User: The target is a GIY-YIG domain-containing protein from Lactobacillaceae.

Target sequence: MSDHYFFYVLLCADHTLYGGFTNDVAHRFHQHEIGKGAKYTRVKSRHPLKLIYSQAFDTKSAALKAEHAFKHQPRSQKIVFLAQHGVVVE

Starting nanobody sequence: QLQLVESGGGLVQAGGSLRLSCTASGSVSNMGWFRQGPGKEREFVAVINWSGSKTYYVDSVKGRFTISRDNAKNTLYLQMNSLKSEDTAVYYCAAETFRGYRRIIYWGKGTRVTVSS

Computed backbone of the complex, before any changes:
Amino acid sequence: MSDHYFFYVLLCADHTLYGGFTNDVAHRFHQHEIGKGAKYTRVKSRHPLKLIYSQAFDTKSAALKAEHAFKHQPRSQKIVFLAQHGVVVE
Amino acid sequence: QLQLVESGGGLVQAGGSLRLSCTASGSVSNMGWFRQGPGKEREFVAVINWSGSKTYYVDSVKGRFTISRDNAKNTLYLQMNSLKSEDTAVYYCAAETFRGYRRIIYWGKGTRVTVSS
Repeated sequence: MSDHYFFYVLLCADHTLYGGFTNDVAHRFHQHEIGKGAKYTRVKSRHPLKLIYSQAFDTKSAALKAEHAFKHQPRSQKIVFLAQHGVVVE
Repeated sequence: QLQLVESGGGLVQAGGSLRLSCTASGSVSNMGWFRQGPGKEREFVAVINWSGSKTYYVDSVKGRFTISRDNAKNTLYLQMNSLKSEDTAVYYCAAETFRGYRRIIYWGKGTRVTVSS
């Protein structure tokens, strides 16, 4: 299917984590890099950004649910989620 | 394409030790161990970053298991000490790679660990 939806996670230079949603990870990540992404990632001290996780879903609803669940957690639980999916936060 | 080959599983007495190995056939970044016990879902055990500088463990194995890697041999290890019957499972090696921005996880076939009382 060409209509995949993605939940993704960026690691910011200030060591914070940003969860997002998109149908095109490469395009969205580029938008973040040039300061045209979310308010959170426009902060210059948070650059450079690193894409550390992405997960494809067949539906927009499922991707948004995953994004929401990730964002609705303290950092310690976000780290556990990422580790459980094979990602080590540096 | 990318292949992960585990070894080192077996039968061991409670309180004993085993060392698992997993060799990757190509370039990988994060690597980890997962396990699936009888009648259970596959669960996270430990993960290590490319440099080996950061590790994370599930609480039930902290202090008993040590994950490490040797990038010269492209090999991941899990040293398992003070084994308990609840550690009985098929242990799977997992490795992360990227094709562009697409994240891809490869899995090994698994190696069985049986801890007897």

Reply: Every structure and change in binding described here is computed, not measured.

User: Numbering each chain sequentially, rate the binder mutation R102Q as positive, negative, or null for affinity.

Reply: R102 sits in CDR3, the binder's third variable loop, and has no assignable contacts because the starting nanobody has no reliable placement on the target. The predicted effect is most likely null. With glutamine the placement stays uncertain, and the lost charge seems to matter little. The starting design remains the parent sequence, on which further mutations are made.

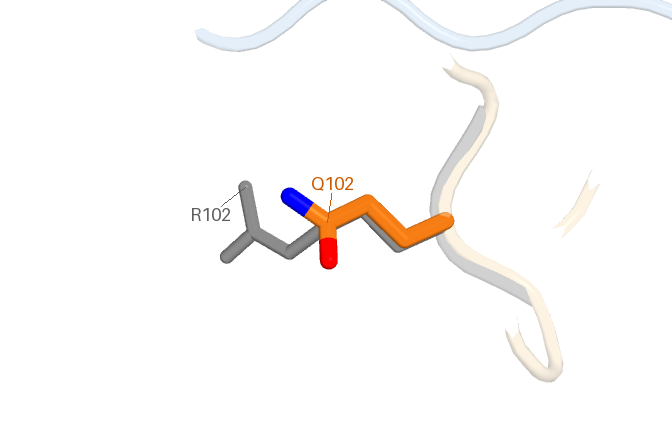
R102Q, with the old side chain gray and the new one orange; target residues, otherwise blue, are too distant to be drawn. Throughout, dashed lines are the polar contacts of just the one model drawn; the description keeps to bonds found in a majority of the models.

User: Tell me if Y101D/R103K compromises binding.

Reply: Both residues are in the binder's CDR3, with no known partners. Yes, predicted binding is compromised. The variant trades an aromatic ring for an acid and one basic side chain for another, but yields no dependable structure to explain the loss.

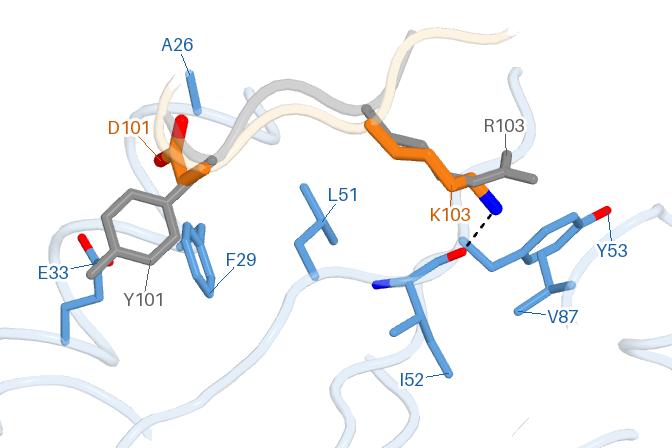
Y101D/R103K, with the old binder laid onto the new pose, near target A26, F29, E33, L51, I52, Y53 and V87.

User: Evaluate how K54S affects this binder compared with the parent sequence.

Reply: K54 lies in the binder's CDR2, its contacts undetermined. The variant is predicted to underperform the parent. Lysine's reach or charge may be useful, though the serine variant is too uncertainly placed to show how.

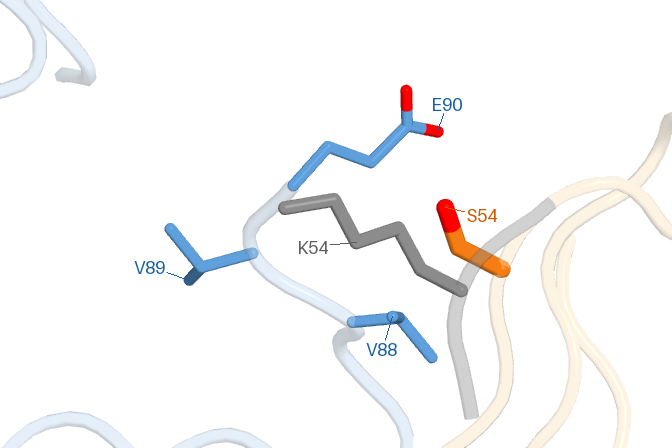
K54S beside target V88, V89 and E90.

User: Rate K54D/Y101V for affinity: positive, negative, or null?

Reply: Neither the CDR2 lysine nor the CDR3 tyrosine has a defined partner. Negative, according to the prediction. The complex stays unresolved, and the charge reversal cannot be separated from the loss of the ring.

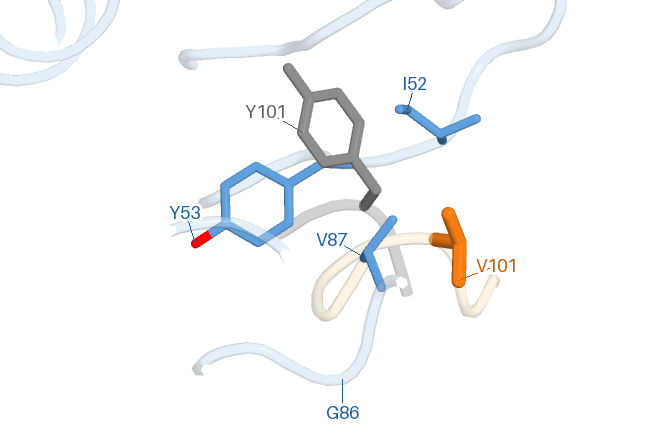
Y101V, with the old binder overlaid on the new pose, near target I52, Y53, G86 and V87.

User: Does K54R/F98Y compromise binding?

Reply: Binder F98 is in CDR3 and, like K54, has no established contacts. Yes, binding is expected to suffer. Both mutations are conservative, keeping a positive charge and an aromatic ring, and no trustworthy interface emerges to show which is responsible.

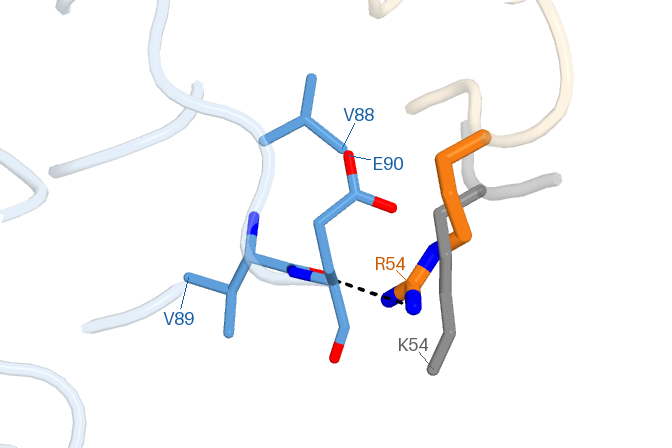
K54R beside target V88, V89 and E90.

User: How does V47Y compare with the parent sequence?

Reply: V47 comes just before the binder's CDR2, and what it touches is unclear. The variant probably underperforms the parent. A tyrosine may be too bulky for the space a valine fills, but no credible binding geometry supports that inference.

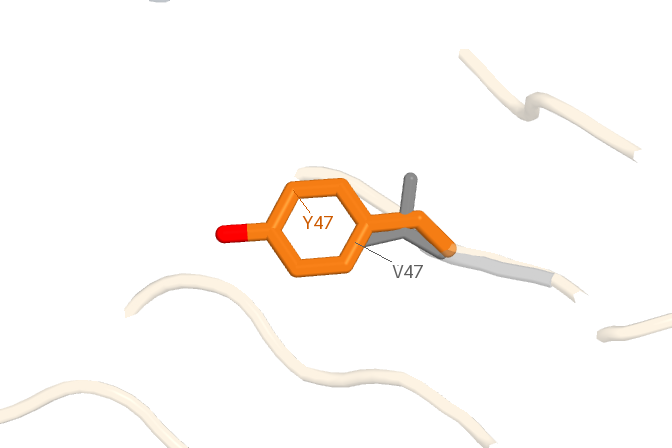
V47Y, with the old binder laid onto the new pose and no target residue near enough to draw.

User: Rate Y101P/R103T as positive, negative, or null.

Reply: These binder CDR3 residues have no assigned partners. The computed effect is negative. Proline restricts the backbone and threonine removes a charge; either could matter, but the docking remains too doubtful to say.

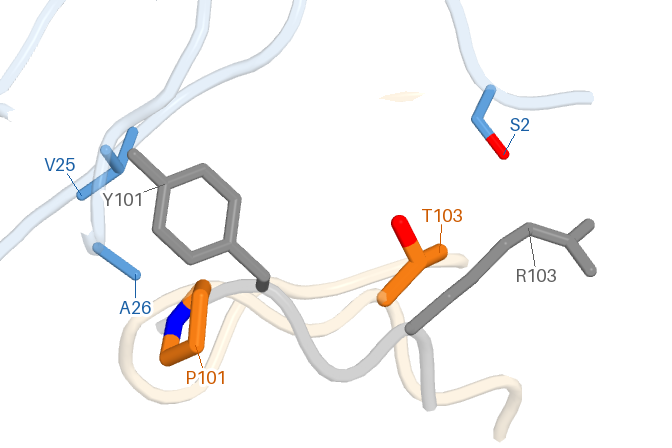
Y101P/R103T, with the old binder superimposed on the new pose, near target S2, V25 and A26.

User: Tell me if F98Y/R103N compromises binding.

Reply: Both are in the binder's CDR3, again without known contacts. Yes, modelled binding is weaker. The ring gains a hydroxyl and the long cation becomes a short amide, with no settled complex to distinguish their effects.

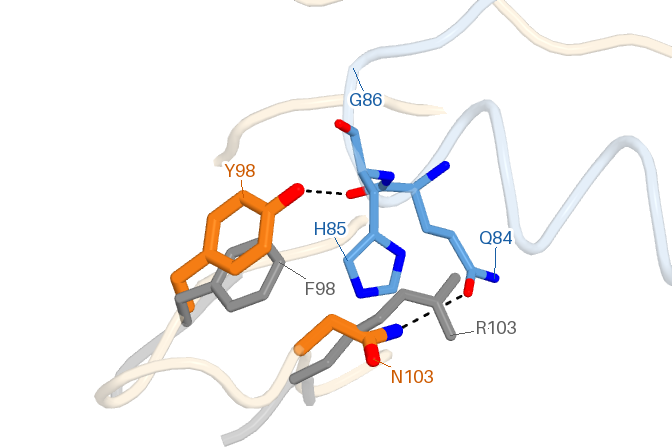
F98Y/R103N, with the old binder laid onto the new pose, near target Q84, H85 and G86.

User: Evaluate S53G/Y101W against the parent sequence.

Reply: Binder S53 in CDR2 and Y101 in CDR3 cannot be located reliably on the target. The variant probably falls short of the parent. Glycine adds flexibility and tryptophan adds bulk, but the placement is still ambiguous, as is the cause.

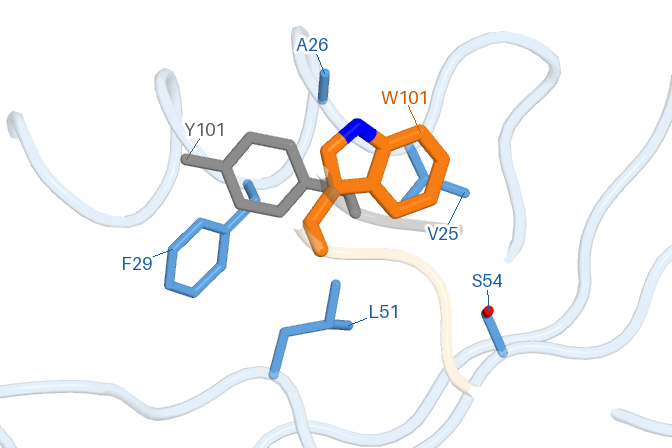
Y101W with target V25, A26, F29, L51 and S54.

User: Rate F98Y alone for affinity.

Reply: The partners of this CDR3 phenylalanine are undetermined. The predicted effect is negative. No firm contacts appear, but since the only difference is a hydroxyl, the position may dislike extra polarity or length.

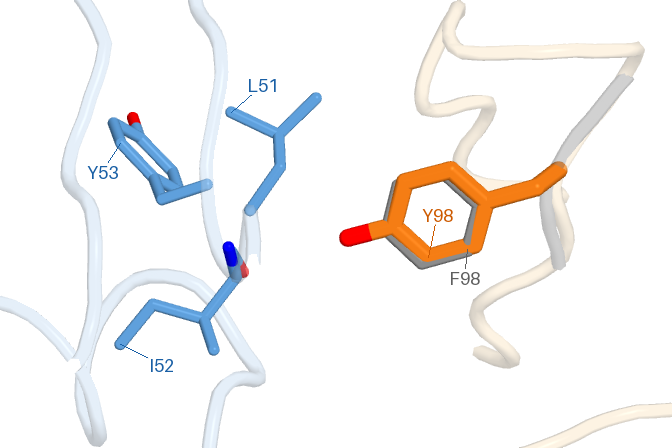
F98Y beside target L51, I52 and Y53.

User: Is binding compromised by I48E?

Reply: I48 begins the binder's CDR2 and has no identifiable target partner. Yes, predicted binding drops, and the complex remains ill-defined. This position commonly faces a nanobody's core, so a charge might disturb the loop's support.

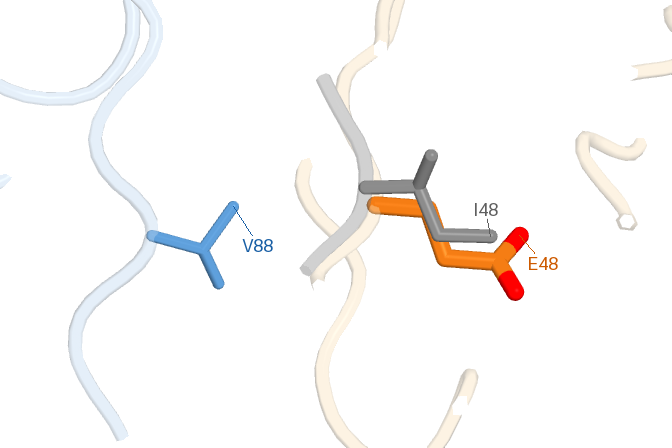
I48E with target V88.

User: Evaluate K54V/R103H relative to the parent sequence.

Reply: These basic binder residues, in CDR2 and CDR3, lack dependable contacts. The variant probably underperforms the parent. It gives up positive charge in both loops, but offers no clear interface to tie the loss to either.

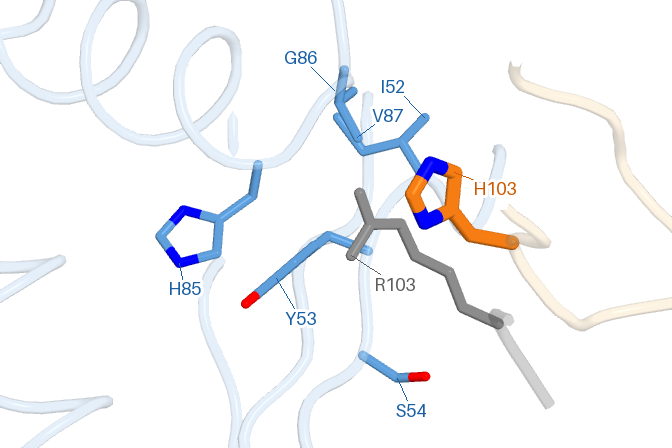
R103H with target I52, Y53, S54, H85, G86 and V87.

User: Rate Y56Q as positive, negative, or null.

Reply: Y56 follows the binder's CDR2, with its partners unknown. Negative, the prediction suggests. The variant has no secure placement either, so a need for tyrosine's broad aromatic surface is only a guess.

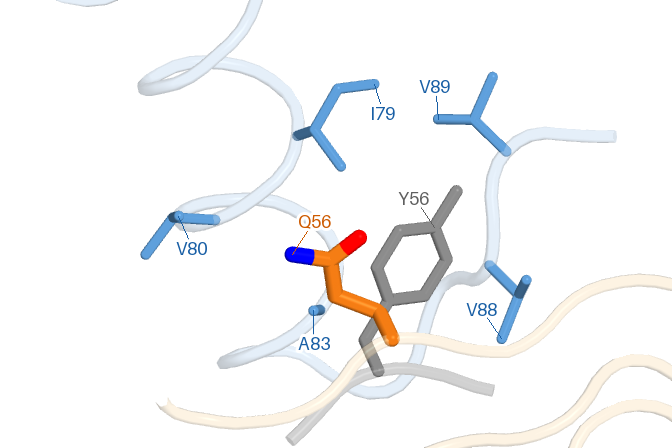
Y56Q with target I79, V80, A83, V88 and V89.

User: Tell me if E96T compromises binding.

Reply: E96 lies near the start of the binder's CDR3, with no assignable contacts. The mutation doesn't compromise predicted binding; it strengthens it greatly. The nanobody now has a well-defined position, with T96 resting against target G86 and hydrogen bonding to its backbone.

Glycine has no side chain to shield its backbone, so this target loop can be approached closely. Threonine plausibly suits it by offering a hydroxyl on a compact frame, whereas the longer glutamate would bring a charge that is costly to bury. E96T is carried forward into the parent sequence.

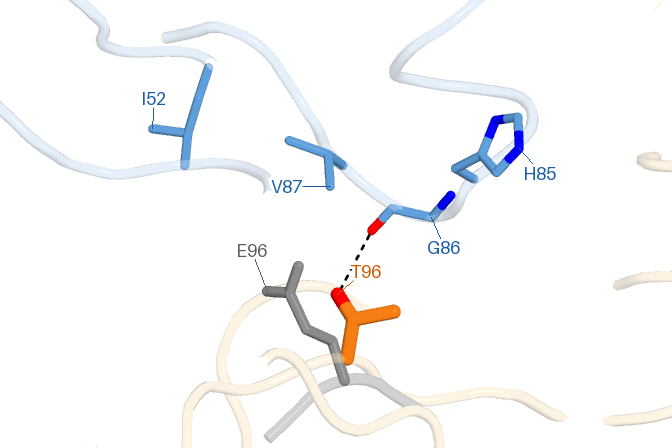
E96T with target I52, H85, G86 and V87.

User: Evaluate K54S/R103T against this parent sequence.

Reply: Binder K54 lies against target E90. Binder R103 leans on target Y53, hydrogen bonds through its own backbone to target S54, and also bonds to the backbone of target S54 and H85. The variant probably underperforms the parent by a wide margin.

The defined binding mode disappears. Shortening both side chains may loosen CDR2 and CDR3 at once, though their shares of the loss cannot be separated. The parent is retained.

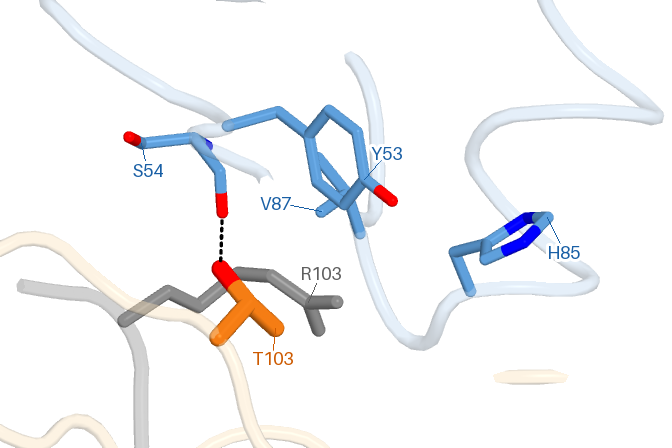
R103T with target Y53, S54, H85 and V87.

User: Rate K54S/R102Q for affinity.

Reply: Binder K54 contacts target E90, while binder R102 only grazes target S54. The predicted effect is strongly negative, and again the nanobody loses its reliable placement. Both this variant and the previous one contain K54S, which suggests that the lysine near acidic E90 matters, but neither isolates it. The parent stays unchanged.

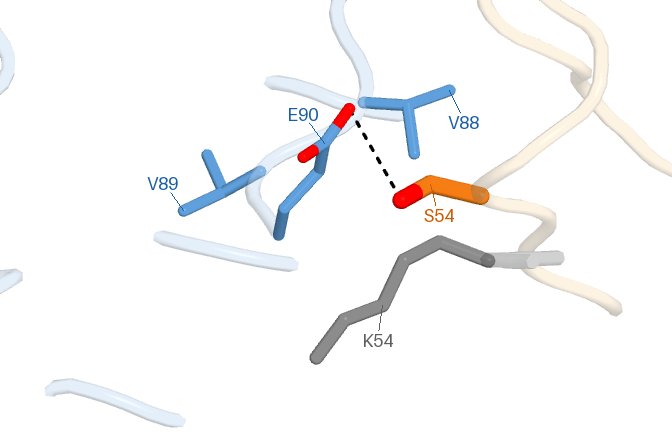
K54S near target V88, V89 and E90.

User: Tell me whether F98I/R103S compromises binding.

Reply: Binder F98 covers L51, I52 and Y53 on a target strand. Binder R103 touches target Y53 and hydrogen bonds with target S54 and H85. Binding isn't compromised; it is predicted to strengthen.

I98 keeps target L51 and I52 but gives up Y53. S103 loses the bond to target H85, yet still meets Y53, pairs backbone to backbone with target S54, and bonds to that backbone through its side chain. Nearby, binder Y101 gains a backbone hydrogen bond to target S54 and loses contact with target F29.

The smaller side chains may let CDR3 settle more snugly along the strand, although neither mutation can be credited alone. Both join E96T in the parent sequence.

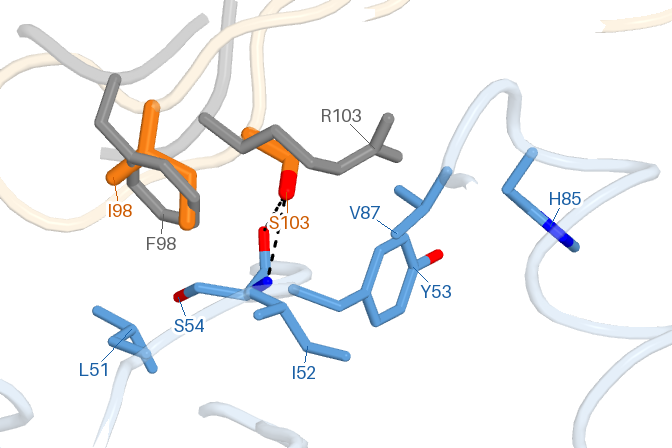
F98I/R103S with target L51, I52, Y53, S54, H85 and V87.

User: Evaluate K54S/R102Q on this updated parent sequence.

Reply: Here binder K54 only brushes target V88, V89 and E90, and binder R102 rests on target F6. The variant probably does far worse than the parent.

The serine keeps those light contacts and the glutamine still meets F6, while binder N30 loses its contact with target V88. These small shifts do not readily explain so large a drop. Lost positive charge could contribute, since attraction to target E90 needs no tight contact. In the starting design, K54S alone is unfavorable and R102Q about neutral, which points tentatively to the lysine. Neither mutation is kept.

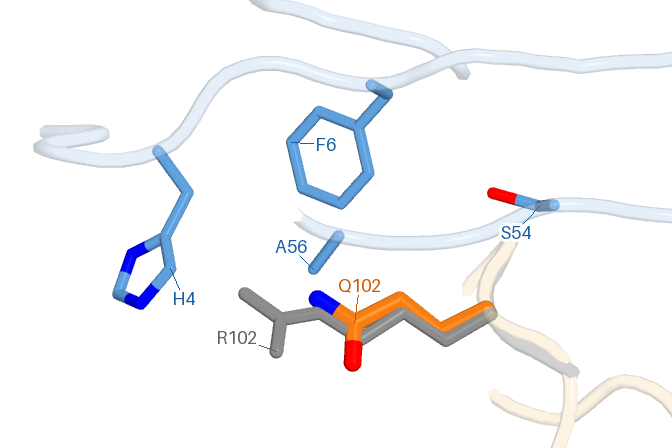
R102Q with target H4, F6, S54 and A56.

User: Rate W50G/S103T as positive, negative, or null for affinity.

Reply: W50, in the binder's CDR2, makes no consistent contact with the target. Binder S103 touches target Y53 and hydrogen bonds to the backbone of target S54. The predicted effect is positive.

G50 has no lasting target contact either. T103 preserves serine's interactions, including the backbone pairing, and binder K54 now sits more firmly against target E90. Removing the bulky tryptophan may let CDR2 adjust, while threonine keeps a hydroxyl and favors an extended backbone. Either could be responsible. Threonine at 103 also occurs in the unfavorable K54S/R103T variant, so it is no guarantee of improvement. Both mutations are carried forward.

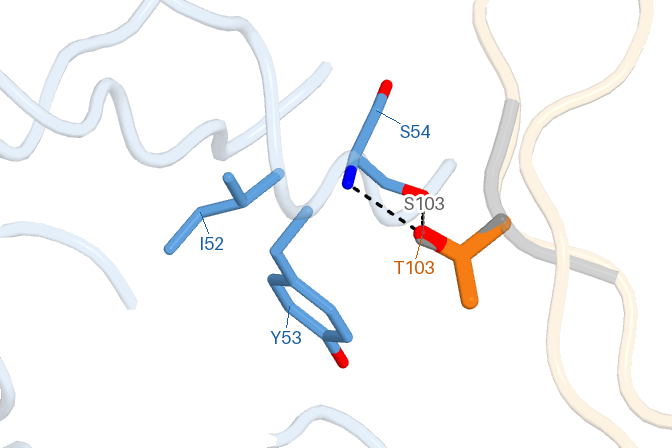
S103T beside target I52, Y53 and S54.

User: Which design comes out best overall?

Reply: It is W50G/E96T/F98I/R103T relative to the start, with a confidently modelled interface and far better predicted binding.

Final sequence: QLQLVESGGGLVQAGGSLRLSCTASGSVSNMGWFRQGPGKEREFVAVINGSGSKTYYVDSVKGRFTISRDNAKNTLYLQMNSLKSEDTAVYYCAATTIRGYRTIIYWGKGTRVTVSS

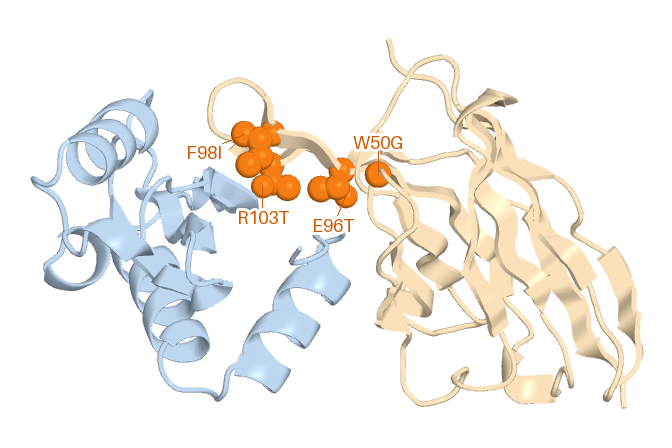
The whole final complex, with the target pale blue, the binder pale orange and side chains that differ from the start as orange spheres.

User: What does this target want from a binder?

Reply: The predictions favor a compact hydrogen-bonding residue at binder position 96, against target G86. Threonine in place of glutamate is the one gain traced to a single mutation.

Along the target's L51 to S54 strand, they favor nonpolar contact combined with backbone pairing. Binder I98 meets L51 and I52, and a small hydroxyl residue at 103 meets Y53 and bonds to S54, though these choices, like glycine at 50, are supported only in combinations. Binder Y101 lays its ring against target V25, A26 and L51, and binder R102 reaches target F6.

Around the target's last helix and tail, the modelled interface uses aromatic and nonpolar binder residues: F34 on Q84, F44 on A83 and Q84, V47 on A83, G86 and V88, and Y56 on I79, A83 and V88, with a bond to the V89 backbone. Polar binder residues complete it, with N30 touching target V88, N49 hydrogen bonding to target E90, and K54 lying against that same acid.

The predictions argue against glutamate at binder position 96 and against replacing K54, since every variant that does so fares worse, although most carry a second mutation. More tentatively, because the evidence comes from poorly defined complexes, they disfavor tyrosine at 47 or 98, an acid at 48, and glutamine in place of the ring at 56.